# Side-chain changes in a minibinder against a Polyangium STAS/SEC14 domain protein

The target was a STAS/SEC14 domain-containing protein from Polyangium. Its site comprised a largely hydrophobic helix and neighbouring strands, bordered by loops and a more polar helix.

Target sequence: MLPSPSGESHVVTRDPDLLIGHFIGHISVDDMQRILDIQRNFSAGKPGIFLLVNVERLENITPEARRLASEGAGERGAGVPILGVALVGARFHARILGAMVVRAARILHGGPPFDVRFFDTDAAALAWIDKLRSAS

Starting binder, a helical design of 86 residues: SIEELKEIKEEIKRIVKKAMKNKKSSASSYSTFLQKFLARIITFDAAMSASSDDDDDDDDDEAEKIFKKAIKEMKDLLKALEKKKS

All structures and binding effects were computational judgements of a modelled interface, and none was measured. A script chose the changes, and each variant was compared with its parent sequence, the best design at that point.

## 1. Leu38→Phe and Met74→Leu

Binder Leu38, in helix 2, lay against target Val116, and binder Met74, in helix 3, against target Met100. Predicted binding was improved, and this variant became the parent sequence. Phe38 reached target Leu87, Gly98, Val101 and Val102 as well as Val116, while Leu74 only grazed Met100. The larger ring probably filled a hydrophobic pocket more completely, although neither change was tested alone.

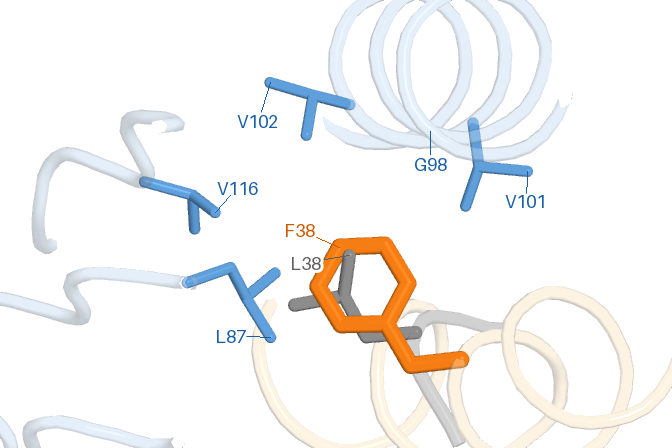
Leu38→Phe, with the old side chain gray, the new one orange, and target Leu87, Gly98, Val101, Val102 and Val116 blue. In every panel, a dashed line is a polar contact in that particular model; the discussion ignores those that don't recur across predictions.

## 2. Ser28→Asn and Ile41→Trp

Binder Ser28, in a loop, brushed target His109, and Ile41 of helix 2 contacted target Ala94, Leu97 and Val101. The pair was predicted to be highly unfavorable and was discarded. No reliable complex emerged, possibly because tryptophan was too bulky to sit against the target helix.

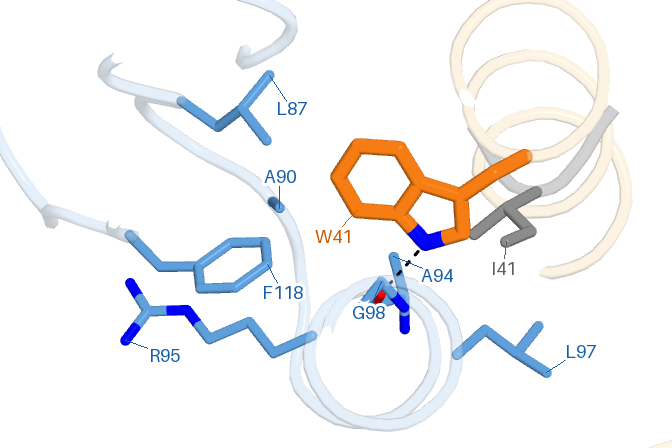
Ile41→Trp near target Ala94, Leu97 and Gly98.

## 3. Glu4→Arg and Asp45→Glu

Binder Glu4, in helix 1, formed a salt bridge with target Arg66. Asp45 of helix 2 formed another with target Arg91 and hydrogen-bonded to the backbone of Arg91 and Ala94. The variant showed a large loss of predicted affinity and could not be placed with confidence. Arginine may have repelled Arg66, and the longer glutamate may have overshot the backbone bonds.

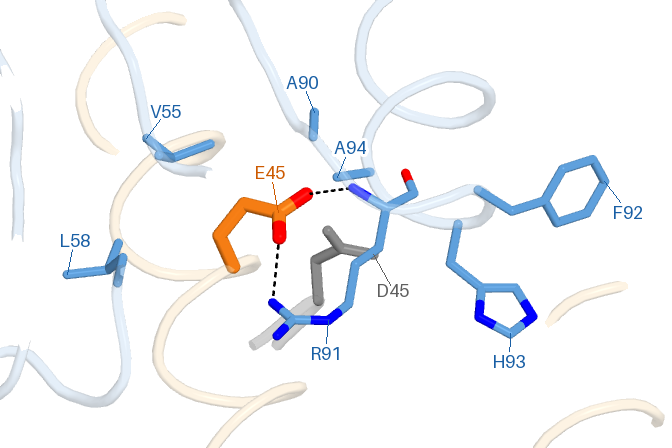
Asp45→Glu near target Arg91, His93 and Ala94.

## 4. Ile41→Val and Asp45→Glu

Binder Ile41 and Asp45, a turn apart, both touched target Ala94. Relative to the parent sequence, computed affinity decreased sharply, leaving the binding mode uncertain. The recurrence of Glu45 suggested that side-chain length mattered even with charge preserved, but the smaller valine could also have left a gap.

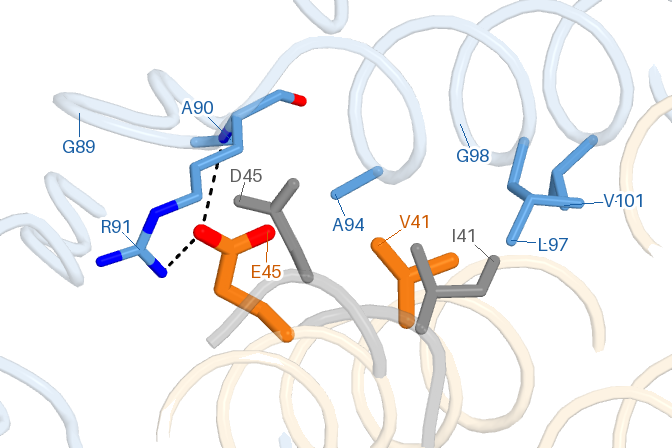
Asp45→Glu and Ile41→Val near target Arg91, Ala94, Leu97 and Val101.

## 5. Phe33→Arg and Leu81→Glu

Binder Phe33, in helix 2, covered target Val101, Ala104, Ala105 and Leu108, while Leu81 of helix 3 met target Ile107 and Leu108. Under these changes, modelled binding was far worse, with no dependable arrangement of the chains. Both placed charges against a nonpolar surface, where shedding water would probably be costly.

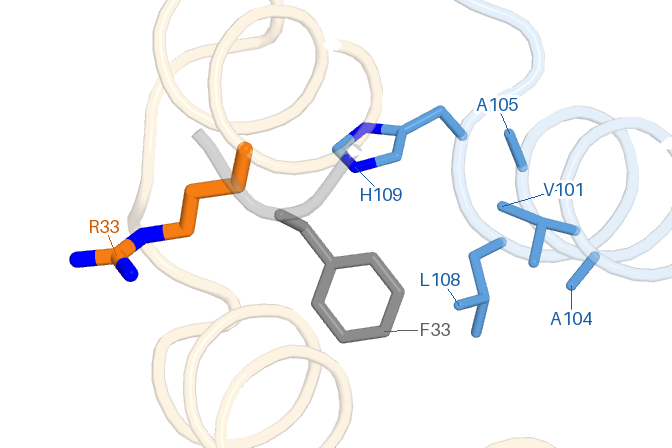
Phe33→Arg near target Val101, Ala104, Ala105 and Leu108.

## 6. Ile12→Leu and Leu78→Tyr

Binder Ile12, in helix 1, scarcely reached target Val101, whereas Leu78 of helix 3 rested on target Met100, Arg103 and Ala104. This binder was expected to bind much less tightly, and its position was unresolved. Tyrosine may have been too large for the space at position 78, though Leu12 could have disturbed the binder's own packing.

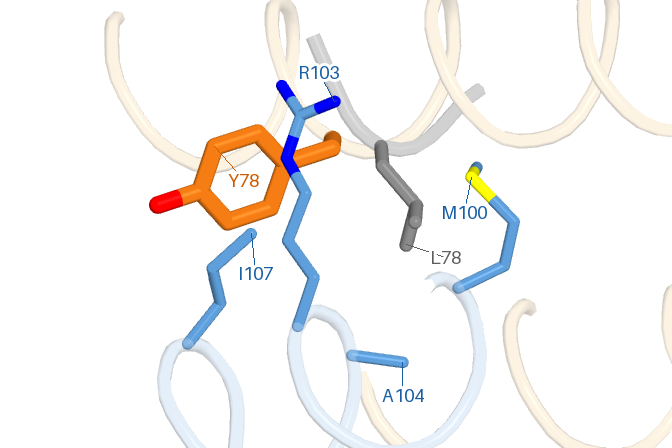
Leu78→Tyr, overlaid on the parent complex, near target Met100, Arg103 and Ala104.

## 7. Phe67→Trp and Leu78→Trp

In binder helix 3, Phe67 contacted target His93, Ile96 and Leu97, and Leu78 lay further along the same target helix. In predicted binding, the variant was severely impaired. It gave no trustworthy contacts, but two bulky indole rings plausibly held the helices apart.

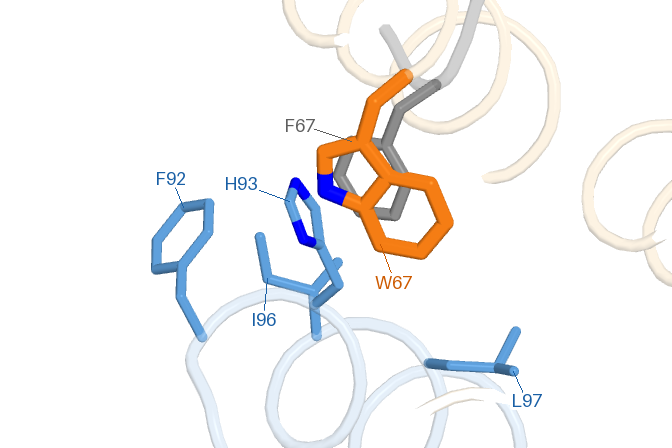
Phe67→Trp near target Phe92, His93, Ile96 and Leu97.

## 8. Thr43→Glu, Phe44→Ala and Glu82→Tyr

In binder helix 2, Thr43 skimmed target Asn60, Ile61 and Arg66, and Phe44 lay on target His93 and Leu97. Glu82 of helix 3 formed a salt bridge with target Arg103 and touched Ile107. The combination was computed to be strongly unfavorable, without a well-defined complex. Losing both an aromatic contact and a charge pair was a likely cause.

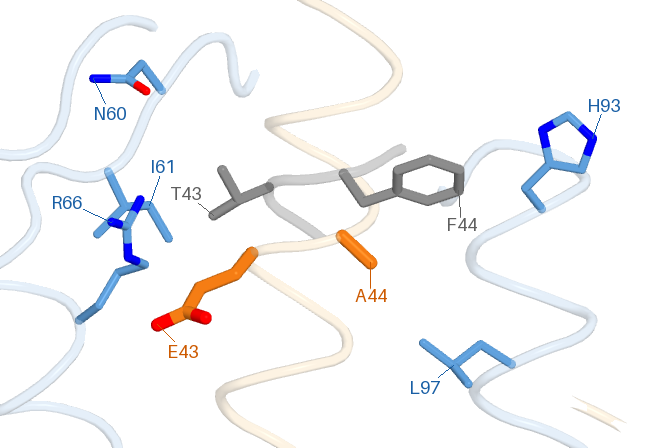
Thr43→Glu and Phe44→Ala near target Asn60, Arg66, His93 and Leu97.

## 9. Ser29→Ala and Met48→Leu

Binder Ser29, in a loop, and Met48, in helix 2, made marginal contact with target His109 and His93, respectively. Predicted affinity was roughly at parity, and the parent sequence was retained. Both new residues sat more firmly on those histidines, but binder Phe44 lost its contact with His93. Gains and losses may have cancelled.

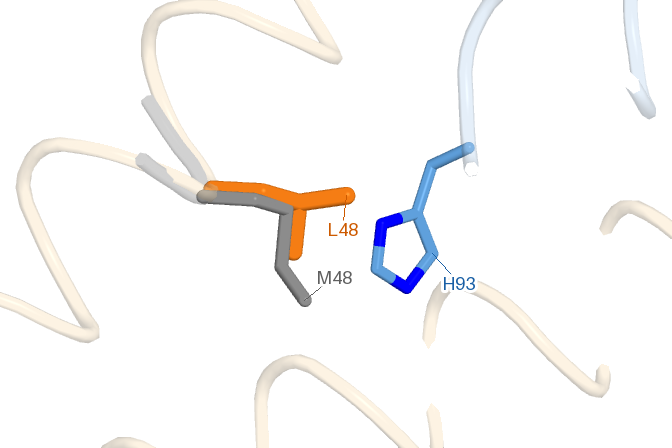
Met48→Leu beside target His93.

## 10. Leu34→Asp and Gln35→Asp

In binder helix 2, Leu34 nestled among target Val101, Val102, Ala105 and Phe114. Its neighbour Gln35 touched target Ser70 and hydrogen-bonded to the Ala73 backbone. Modelled affinity fell far below that of the parent sequence, and no credible placement was found. Burying a carboxylate in the hydrophobic cluster was probably the greater penalty.

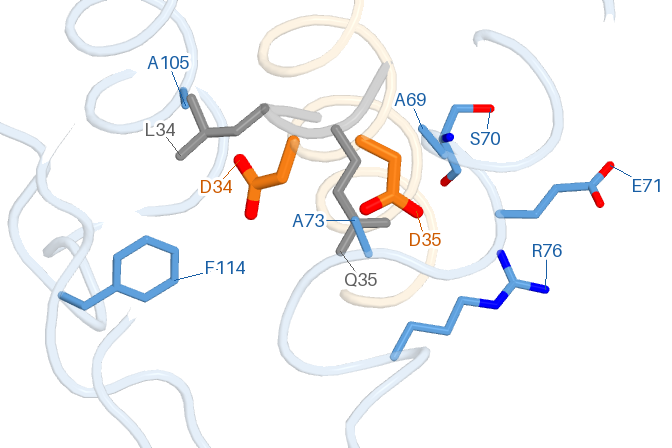
Gln35→Asp and Leu34→Asp, overlaid on the parent complex, near target Ser70, Ala73, Ala105 and Phe114.

## 11. Glu4→Met, Phe44→Asp and Leu78→Asp

Binder Glu4 paired with target Arg66, while binder Phe44 and Leu78 covered the target helix around Leu97 and Met100. With these changes, predicted binding was much worse and the interface was indeterminate. The variant removed a salt bridge and charged two hydrophobic positions, any of which might have sufficed.

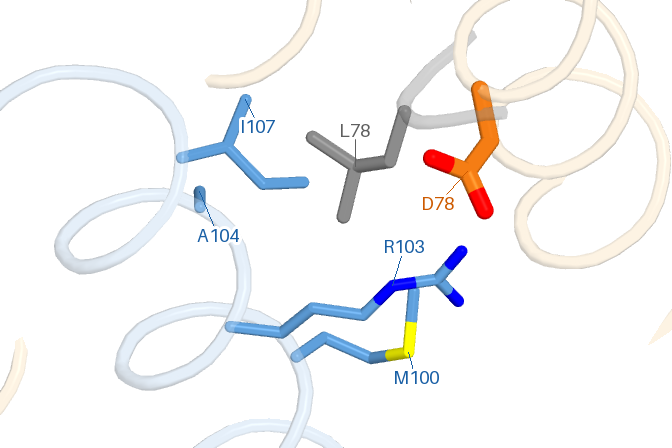
Leu78→Asp, overlaid on the parent complex, near target Met100, Arg103 and Ala104.

## 12. Phe67→Tyr and Lys85→Ile

Binder Phe67 sat against target His93, Ile96 and Leu97, and Lys85, at the end of helix 3, against target Ile107. The variant was predicted to bind far less tightly, with no reliable orientation. The added hydroxyl may have lacked room or a polar partner, although an effect of Ile85 could not be excluded.

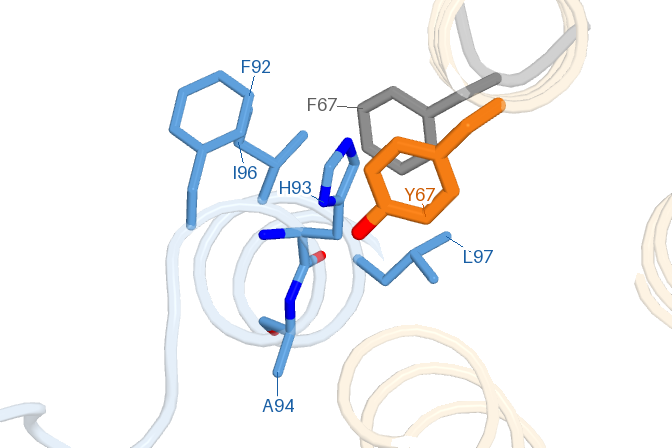
Phe67→Tyr, overlaid on the parent complex, near target His93, Ile96 and Leu97.

## 13. Phe33→Asn, Ala39→Glu and Leu74→Ile

Binder Phe33 covered the patch around target Ala104, Ala39 of helix 2 touched target Arg66, and binder Leu74 lightly met target Met100. Computed binding was greatly impaired, and no new contacts could be assigned. The small, polar asparagine probably left the patch uncovered, but the three effects were inseparable.

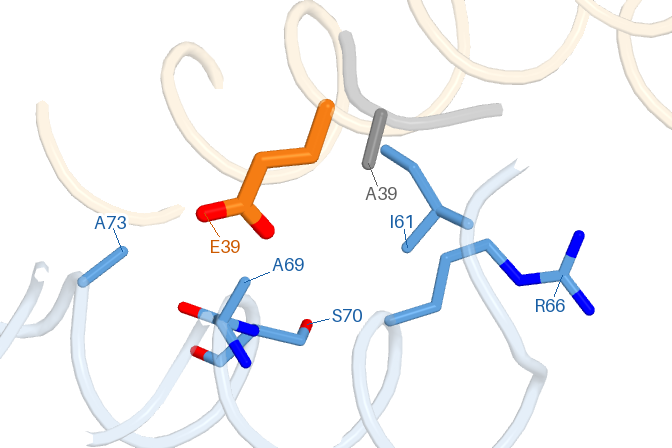
Ala39→Glu near target Ile61, Arg66 and Ser70.

## 14. Glu4→His and Phe33→Tyr

Binder Glu4 supplied the salt bridge to target Arg66, and binder Phe33 faced target Val101, Ala104, Ala105 and Leu108. The changes were modelled as very unfavorable, and the complex was poorly defined. Histidine could not replace the negative charge, and the nonpolar patch may have disfavored even one hydroxyl.

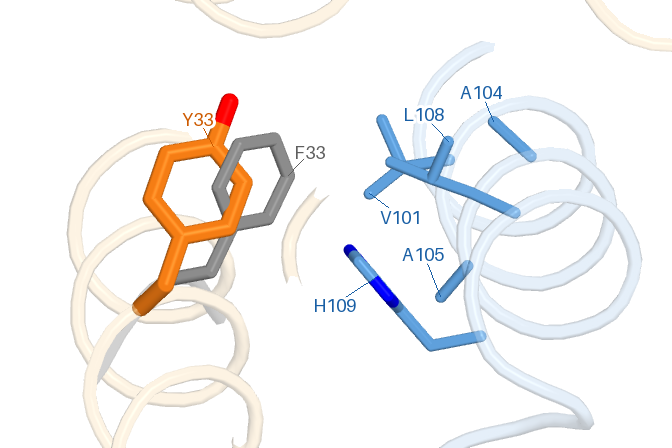
Phe33→Tyr near target Val101, Ala105 and Leu108.

## 15. Lys21→Glu and Ala47→Leu

Neither binder Lys21, in helix 1, nor Ala47, in helix 2, contacted the target consistently. The variant gave a large gain in predicted affinity and became the parent sequence. Leu47 just reached target Glu59 and Asn60, and Glu21 still had no regular partner. Binder Glu4 gained a hydrogen bond to target Asn60, and binder Ile8 and Glu11 engaged target Arg66 through packing and a salt bridge. Binder Phe38 and Phe44 lost contact with target Val116 and His93, respectively. The same Arg66 contacts had appeared in variant 9 without net benefit, so the contacts did not readily explain so large a gain.

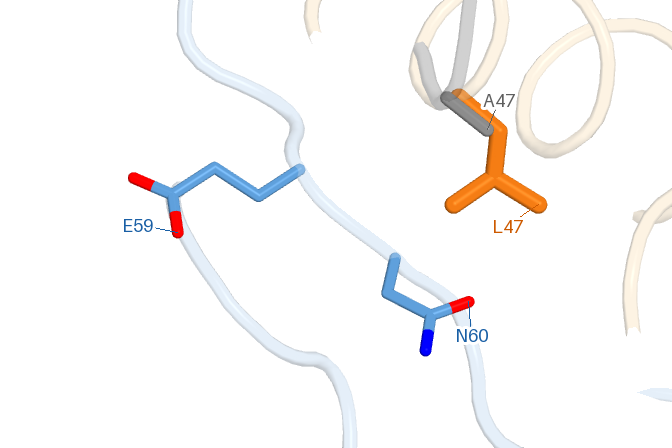
Ala47→Leu beside target Glu59 and Asn60.

## 16. Ser29→Tyr and Phe44→Trp

Binder Ser29 now rested on target His109, and binder Phe44 on target Leu97. Predicted affinity decreased relative to the parent sequence, which was kept. Trp44 still touched Leu97, but Tyr29 found no lasting contact. Binder Phe33 also parted from His109, and binder Asp45 lost a hydrogen bond to the target His93 backbone. Despite contacts gained by binder Phe38 and Leu47, the larger rings may have shifted helix 2 unfavorably.

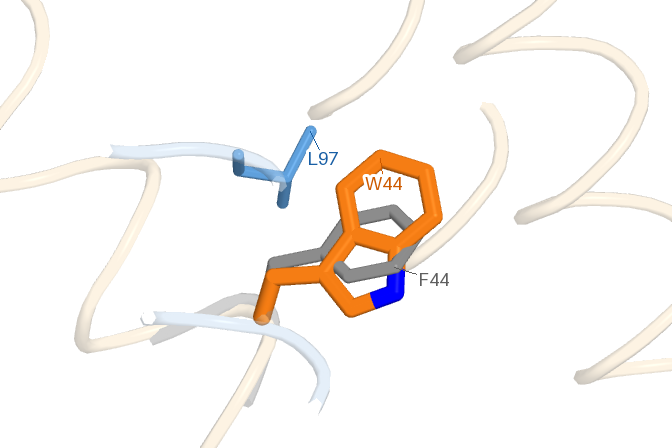
Phe44→Trp beside target Leu97.

## 17. Arg40→Ala and Phe67→Leu

Binder Arg40, in helix 2, hydrogen-bonded to target Ser70 and lay against the like-charged Arg66. Binder Phe67 contacted target Phe92, His93, Ile96 and Leu97. Under these changes, computed binding was far worse, and no convincing complex formed. Lost packing and hydrogen bonding apparently outweighed any relief of charge repulsion.

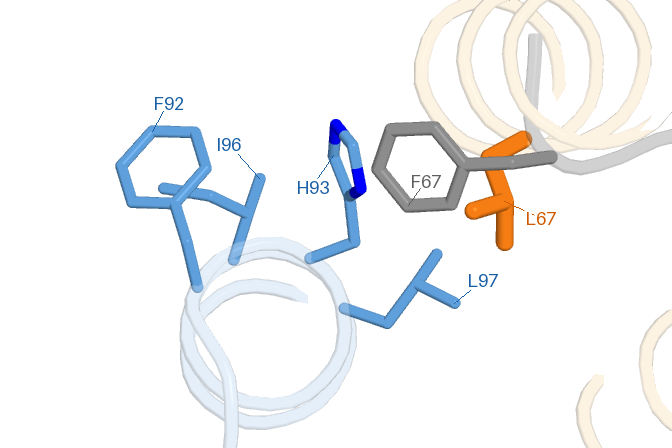
Phe67→Leu near target Phe92, His93, Ile96 and Leu97.

## 18. Met48→Leu, Ala70→Met and Leu78→Ile

Binder Met48 touched target His93, Ala70 of helix 3 had no persistent contact, and binder Leu78 met target Met100, Arg103 and Ala104. This binder was expected to bind more tightly and was adopted. Leu48 and Ile78 kept the same partners, while Met70 reached target Leu97. Binder Tyr30 also gained a hydrogen bond to the target Phe114 backbone, and the contacts of binder Phe38 shifted toward target Gly98 and Val101. Added nonpolar coverage by Met70 was a plausible contributor, though no variant isolated it.

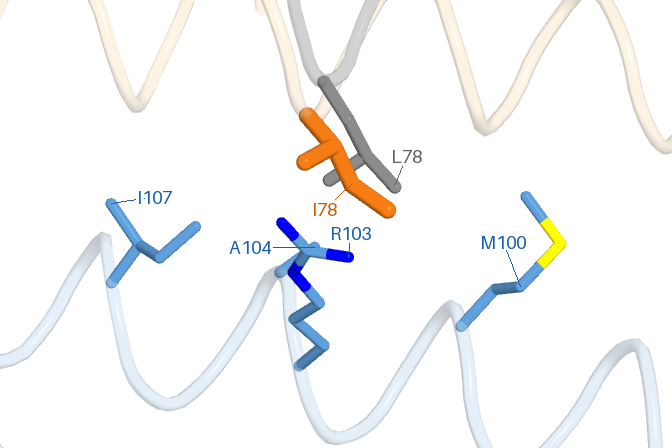
Leu78→Ile near target Met100, Arg103, Ala104 and Ile107.

## Final design and preferences of the target

Variant 18 was the best design, with far better predicted binding than the start. It carried Lys21→Glu, Leu38→Phe, Ala47→Leu, Met48→Leu, Ala70→Met, Met74→Leu and Leu78→Ile.

Final binder sequence: SIEELKEIKEEIKRIVKKAMENKKSSASSYSTFLQKFFARIITFDALLSASSDDDDDDDDDEAEKIFKKMIKELKDLIKALEKKKS

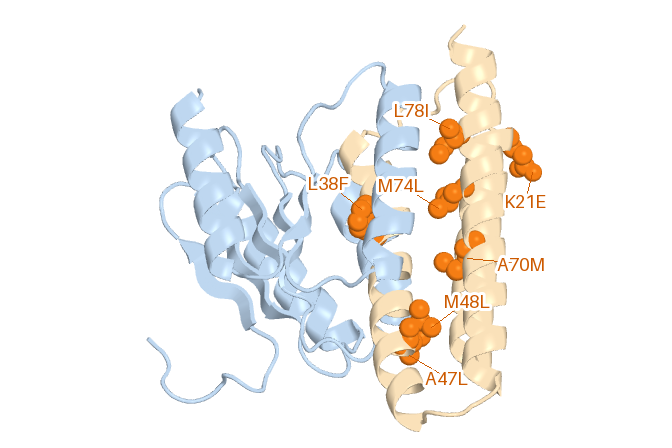
The final complex, with the target pale blue, the binder pale orange and side chains differing from the start as orange spheres.

The predictions favored a closely fitted hydrophobic face along the target helix from Phe92 to Leu108. Because every variant combined changes, preferences at single positions remained inferences. In binder helix 2, the favored set was Phe33, Leu34, Ile41 and Phe44, with Phe38 reaching toward the target strands. Binder helix 3 added Phe67 and medium-sized nonpolar residues: Met70, Leu74, leucine or isoleucine at 78, and Leu81.

Around this core, the favored designs kept the short binder Asp45 at the target Arg91 backbone, acidic Glu4 and Glu11 toward target Asn60 and Arg66, Arg40 toward target Ser70, and Glu82 opposite target Arg103.

The predictions disfavored variants with charged or polar residues at binder positions 33, 34, 44, 78 or 81, tryptophan at 41, 44, 67 or 78, or tyrosine at 33, 67 or 78. Variants with smaller residues at 41, 44 or 67 also fared poorly. Added bulk accompanied predicted gains where there seemed to be spare room, at position 38 and at the former alanines 47 and 70.